The binder covers a surface of the YolD-like family protein of the Bacillus cereus group where a helical stretch, bearing both charged and hydrophobic side chains, lies beside an exposed loop and its flanking strands. The binder is a nanobody of 121 residues, and numbering runs sequentially along each chain rather than by an antibody scheme. All structures and binding effects described here, however plausible, are computed rather than measured.

Target sequence: MRTLRLCFGSEEKERIENILLCSLLSEEEILITYYEDGYLLSGYMTVVDIDPLNSAVICTDAFYNTMPLQFINIVNVK

Starting binder: QVQLVETGGGLVQPGGSLRLSCTASGFTFSSYLMNWVRQAPGKGLEWLSSISLSGSITAYADSVKGRFTISRDNAKNTLYLQMNSLQPDDTAVYFCARLELFHPPGEGDYWGQGTQVTVSS

A model of the two together, with the target as the first chain:
Amino acid sequence: MRTLRLCFGSEEKERIENILLCSLLSEEEILITYYEDGYLLSGYMTVVDIDPLNSAVICTDAFYNTMPLQFINIVNVK
Amino acid sequence: QVQLVETGGGLVQPGGSLRLSCTASGFTFSSYLMNWVRQAPGKGLEWLSSISLSGSITAYADSVKGRFTISRDNAKNTLYLQMNSLQPDDTAVYFCARLELFHPPGEGDYWGQGTQVTVSS
């Protein structure tokens, strides 16, 4: 299983966490950049749940497809 | 030596309220997102709520949304959970946790010892 891991400074980690939590609270669509299968992908998604125990966020895209993303694979959000 | 100590648990009747506190030491409390998690008898861990560093952003599991309120007082290094409209299904050990989201699960996580909440007639 391929997993690409990035080291964030504490400020960038905090920013990403806040934007993800804000999307959950406000139902606001955000642009998430993440690694999957060795590729860097981006998509507009809404965070619909978080699973901190498994280090994951649960997102839906514009077609209501639900996908879990591991926090460790998230590169950026805006 | 990160320490998290939960207090405020006890026995309460259905429909009642309880406020849990978690006192943090051994780290800069105001620099970390904090969480409440519970474990009902014979069940797995259930995440309940998270709160951002400043307290301005909060998130809740659907099972507690509208009944539970997370808050923090960074000057007192204390995390709170106000629990209203308690039902027997809320019976559990409640844990304060600093969960490290950008590491594999279990790495860099710190847990309190838990406080028992029992909702029964």

In the starting model, CDR1 and CDR2 rest on the helix between target E14 and C22, while framework residues V37, W47 and W111 gather around target L53 in the loop. CDR3 spans both regions and reaches target F71. Each variant is built on and compared with the template, meaning the best design so far.

When introduced into this binder, I57H and F102I together are predicted to impair binding. In the template, I57 of CDR2 lies against target N18, L21 and C22, and F102 of CDR3 meets target F8, K13, I16, E17 and F71. The variant cannot be placed reliably, so its contacts are unknown. A more polar residue at 57 or the loss of the ring at 102 could each cost hydrophobic packing.

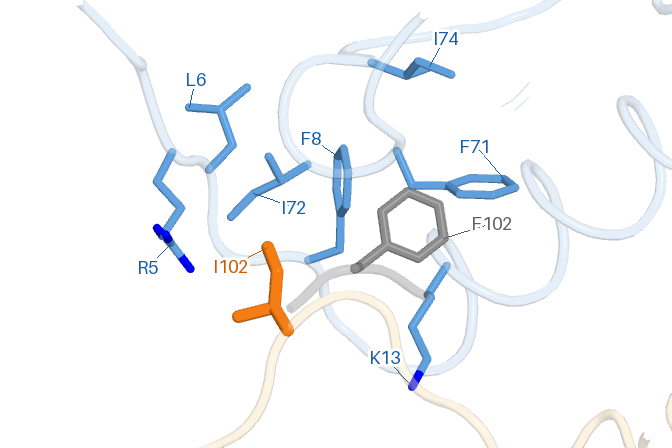
F102I is laid onto the template's pose, with the old side chain gray, the new one orange, and target residues including F8, K13 and F71 blue. Dashes in these pictures mark polar contacts in a single prediction; a bond that most other predictions lack is treated as absent in the text.

If we introduce S52G and T58I, what we expect is looser binding. Both positions are in CDR2, where S52 only grazes target N18 and T58 grazes target L25. The variant again has no dependable pose, and such marginal contacts do not explain the loss.

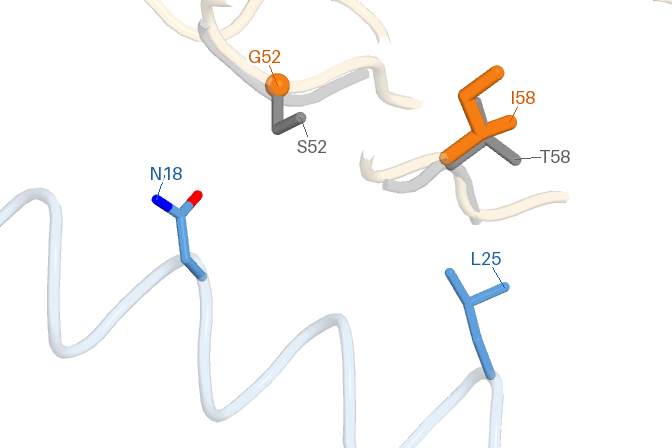
S52G and T58I are shown with target N18 and L25.

The binder's L53A variant is predicted to show stronger binding than the template. This CDR2 residue rests against target E14 as either leucine or alanine. A methyl group may suit that charged neighbor better than a bulky hydrocarbon does, although the unchanged contact cannot confirm it. L53A is carried forward.

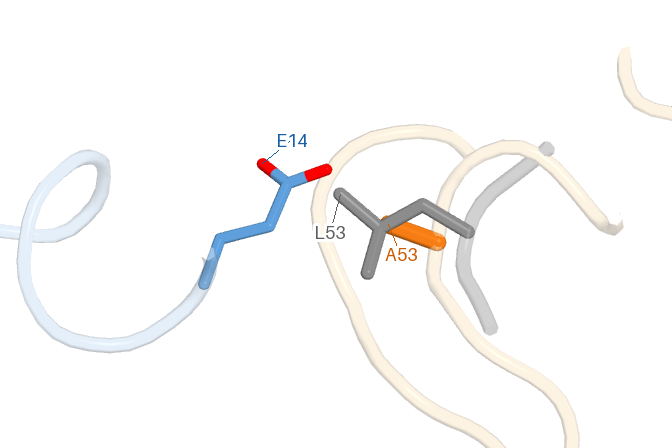
Binder substitution L53A is shown beside target E14.

Under S52V and F102W, predicted affinity goes up. V52 settles against target N18, which serine only brushes. W102 keeps the ring's contacts with target F8, K13, I16 and F71, and forms a hydrogen bond to E17, something an indole can do and a phenyl ring cannot. Elsewhere, binder E100 trades its salt bridge with target K13 for a backbone hydrogen bond to target S55, binder L101 picks up contact with target E17, and binder P104 leaves target I72. The gain cannot be assigned to either substitution alone, and both enter the template.

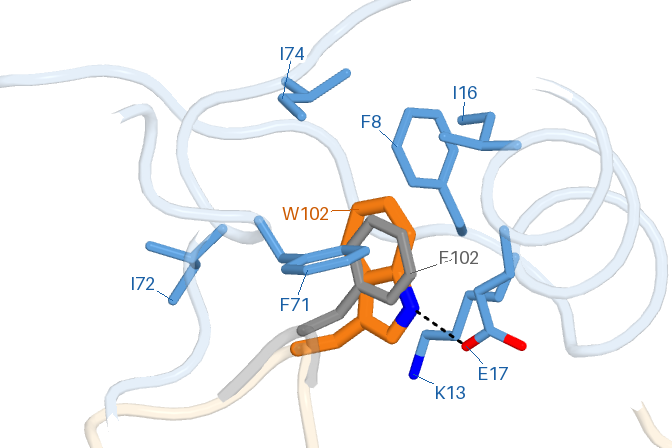
F102W is shown among target residues including F8, K13, I16, E17 and F71.

With H103G, the binder is predicted to be tighter than the template. H103 in CDR3 makes a backbone hydrogen bond to target S55, whereas glycine only skims target S55 and I72. The contacts do not account for the improvement, though glycine may let the loop settle with less strain. H103G is kept.

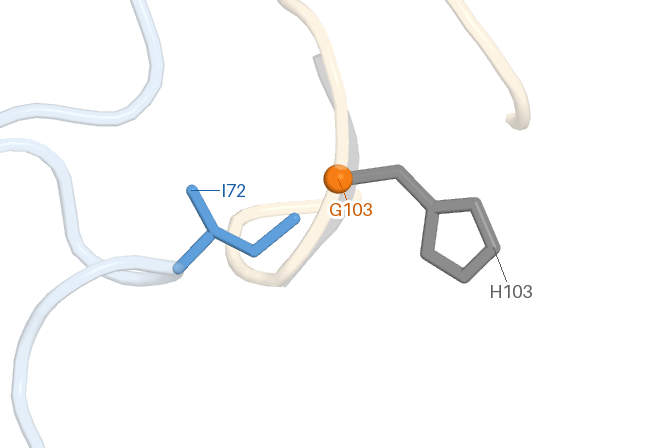
H103G is shown near target I72.

Introducing L101S greatly impairs modelled binding. The CDR3 leucine fits against target E17, P52 and F71, while serine retains only F71. A small hydroxyl side chain is probably a poor replacement for a hydrocarbon that bridges the proline and phenylalanine rings.

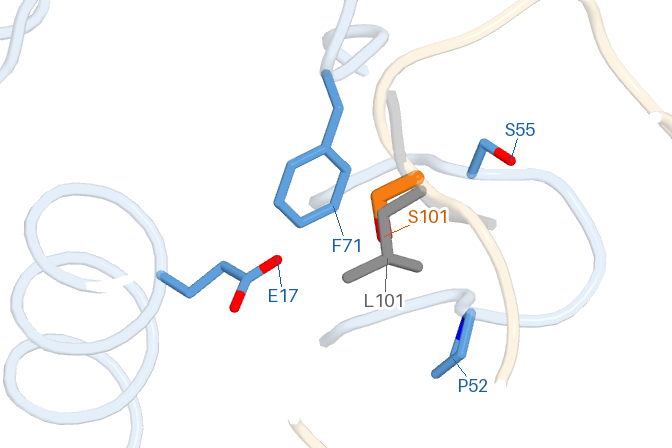
L101S is shown with target E17, P52, S55 and F71.

If we introduce N35Y and L101Y, the prediction is much looser binding. In the template, N35 of CDR1 scarcely reaches target P52, which L101 contacts along with E17 and F71. No trustworthy pose emerges for the variant. Two large rings near the same proline may crowd the interface, but their separate effects are unknown.

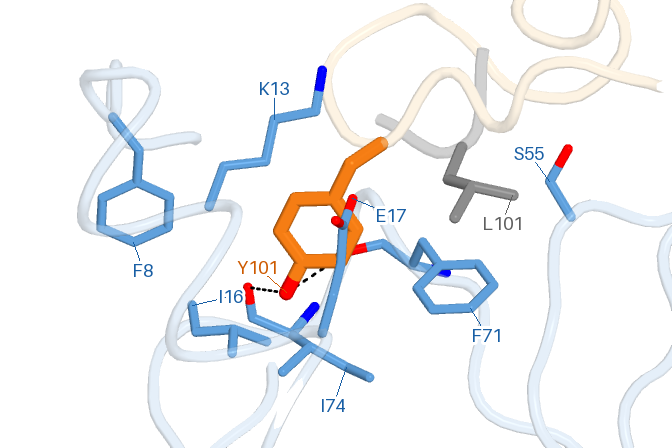
L101Y is shown with target residues including E17, S55 and F71.

The W102Q variant is expected to bind far more weakly than the template. Glutamine touches target K13 and F71 and hydrogen bonds to the K13 backbone, but gives up tryptophan's packing with F8 and I16 and its bond to E17. Binder E100 recovers its salt bridge with target K13, while binder L101 loses target E17. The added polar contacts apparently cannot replace a broad aromatic surface.

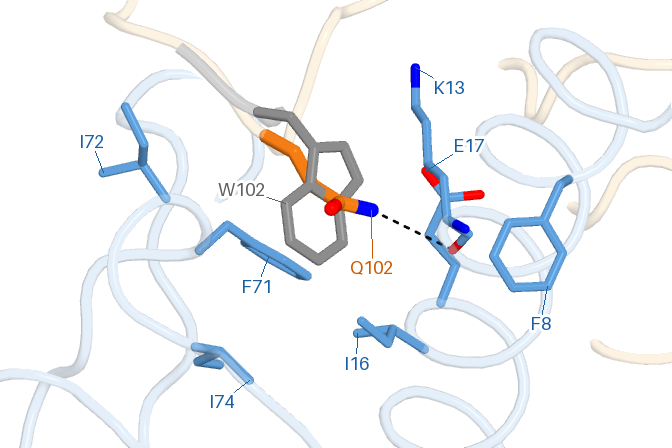
W102Q is shown with target residues including F8, K13, I16, E17 and F71.

Under L101I and G103R, computed affinity goes down. Isoleucine meets the same target residues as leucine, E17, P52 and F71, and R103 adds a backbone hydrogen bond to target S55. Binder P105 also comes against S55, while binder E100 loses its bond there. Branching close to the backbone at 101 may alter the fit, but arginine could also be responsible. Neither substitution is kept.

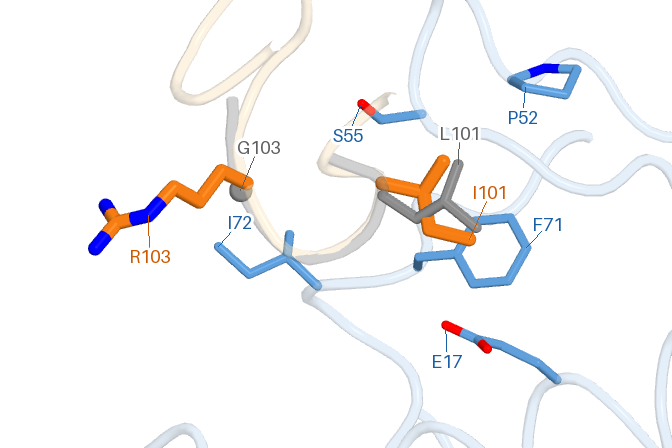
L101I and G103R are shown with target E17, P52, S55, F71 and I72.

For G103K, the prediction is a binder on par with the template. Lysine replaces glycine's glancing contacts with a backbone hydrogen bond to target S55, to no evident net benefit. The position seems to have room for a long, charged side chain, but G103 stays.

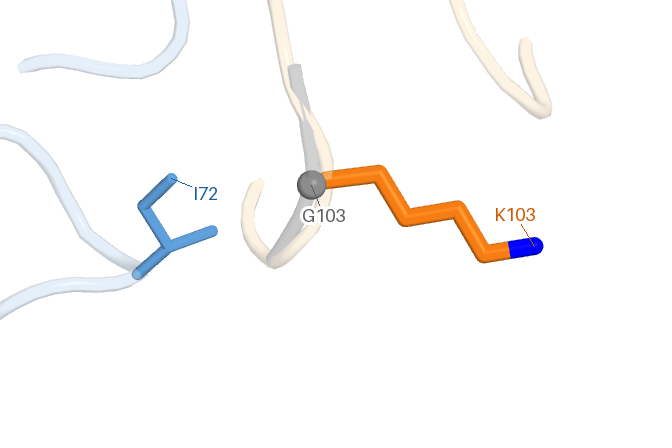
G103K is shown near target I72.

Placed in the template, G106V is predicted to impair binding. This CDR3 glycine lightly touches target L53, and valine makes no persistent contact with the target. So little contact is lost that the cause may lie within the loop, where a branched residue would restrict the backbone.

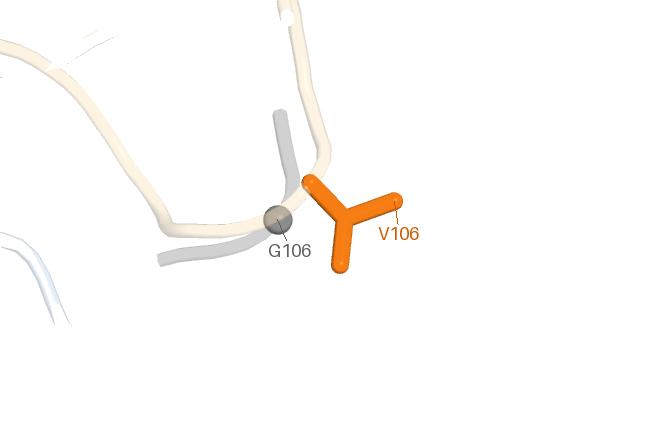
G106V is shown with no target residue close enough to be drawn.

If we introduce L101Q, we expect much looser binding. Glutamine keeps target P52 and F71, exchanges E17 for S55, and hydrogen bonds to the P52 backbone. As with serine, polarity appears costly here, perhaps because one hydrogen bond does not repay the removal of an amide from water.

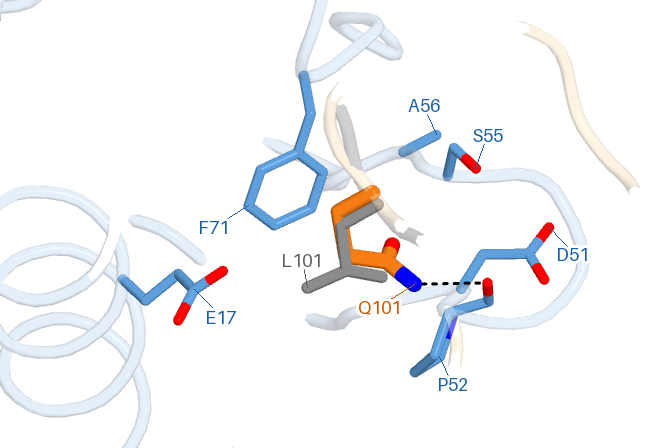
L101Q is shown with target residues including E17, P52, S55 and F71.

The I57V variant is expected to bind about as well as the template. Isoleucine lies against target N18 and L21, and valine against L21 and C22. Both offer a branched hydrocarbon to L21, which may be what this part of the helix needs. The template retains I57.

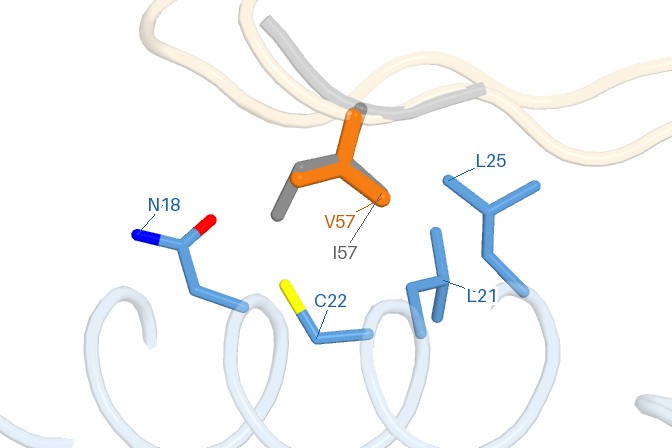
I57V is shown with target N18, L21, C22 and L25.

Under W102Y, predicted affinity holds steady. Tyrosine packs with target F8, K13, E17 and F71, preserves the hydrogen bond to E17, and adds one to the K13 backbone. Contact with target I16 is lost, as is that between binder L101 and target E17. Set beside the glutamine result, this suggests that either aromatic ring bearing a hydrogen bond donor can serve. W102 remains.

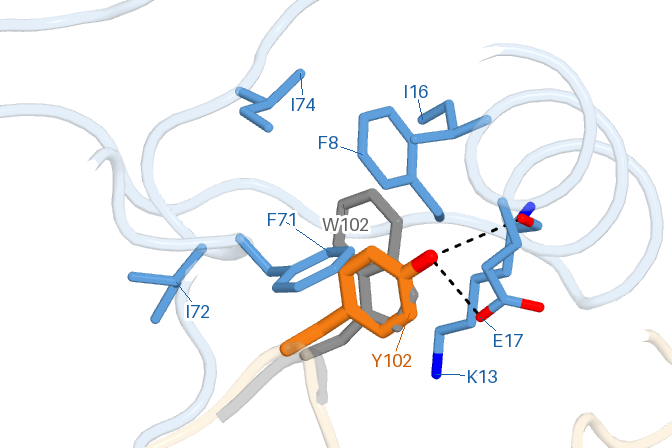
W102Y is shown among target residues including F8, K13, I16, E17 and F71.

With T58D and G103L, modelled binding is roughly level with the template's. Binder residue 58 remains at the fringe of target L25, while L103 makes the backbone hydrogen bond to target S55 also seen with histidine, arginine and lysine. Both positions appear tolerant, although opposing effects could cancel, and the template is unchanged.

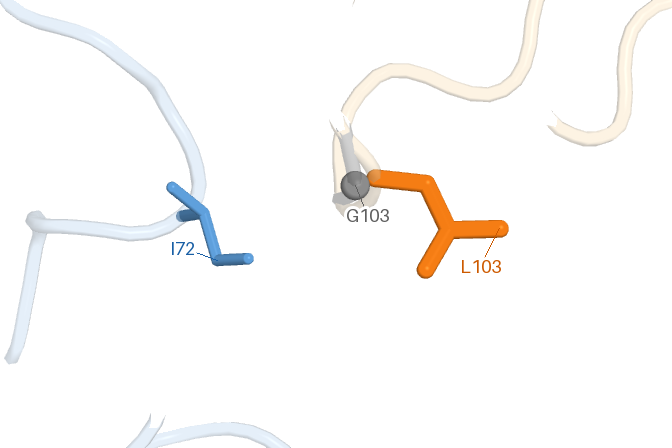
G103L is shown near target I72.

When introduced into this binder, L101V weakens predicted binding. Valine holds on to target P52 and F71 and gains S55, but no longer reaches E17, and binder E100 loses its backbone bond to target S55. The penalty is smaller than for serine or glutamine, consistent with a side chain that is suitably hydrophobic but too short.

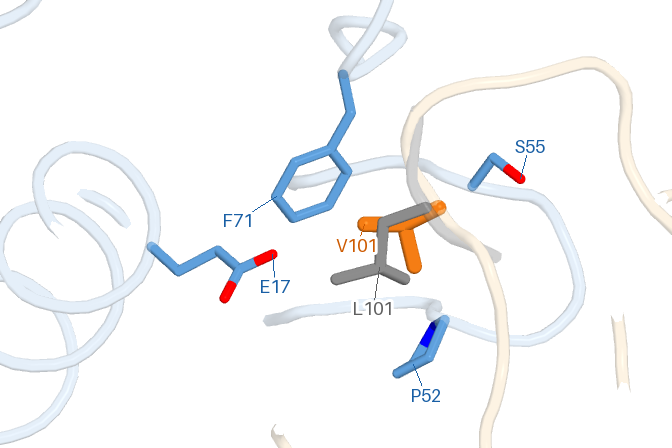
L101V is shown with target E17, P52, S55 and F71.

The best design overall carries S52V, L53A, F102W and H103G, and is predicted to bind far better than the starting binder, with a confidently modelled interface.

Final binder: QVQLVETGGGLVQPGGSLRLSCTASGFTFSSYLMNWVRQAPGKGLEWLSSIVASGSITAYADSVKGRFTISRDNAKNTLYLQMNSLQPDDTAVYFCARLELWGPPGEGDYWGQGTQVTVSS

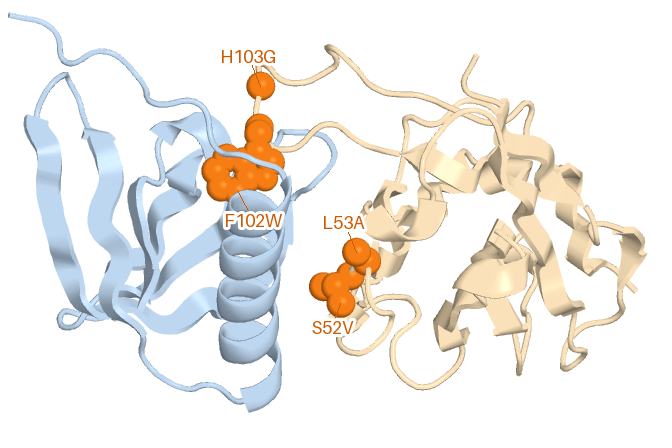
The final complex is shown with the target pale blue, the binder pale orange, and the side chains that differ from the start as orange spheres.

The predictions favor a binder anchored by CDR3 positions 101 and 102. Leucine is preferred at 101, against target E17, P52 and F71. At 102, tryptophan or tyrosine covers target F8, K13 and F71 while bonding to E17. Binder V37, W47, L99 and W111 supply a hydrophobic surround for target L53, though no variant tests them. Along the target helix, the models favor alanine over leucine at binder 53, isoleucine or valine at 57, and valine at 52, with that valine supported only in company with F102W. Glycine suits 103 and 106, and lysine serves about as well at 103.

The predictions argue against polar or shortened side chains at 101, loss of the aromatic ring at 102, histidine at 103 and valine at 106. At the two anchor positions, they give no support to trading hydrophobic packing for a new hydrogen bond.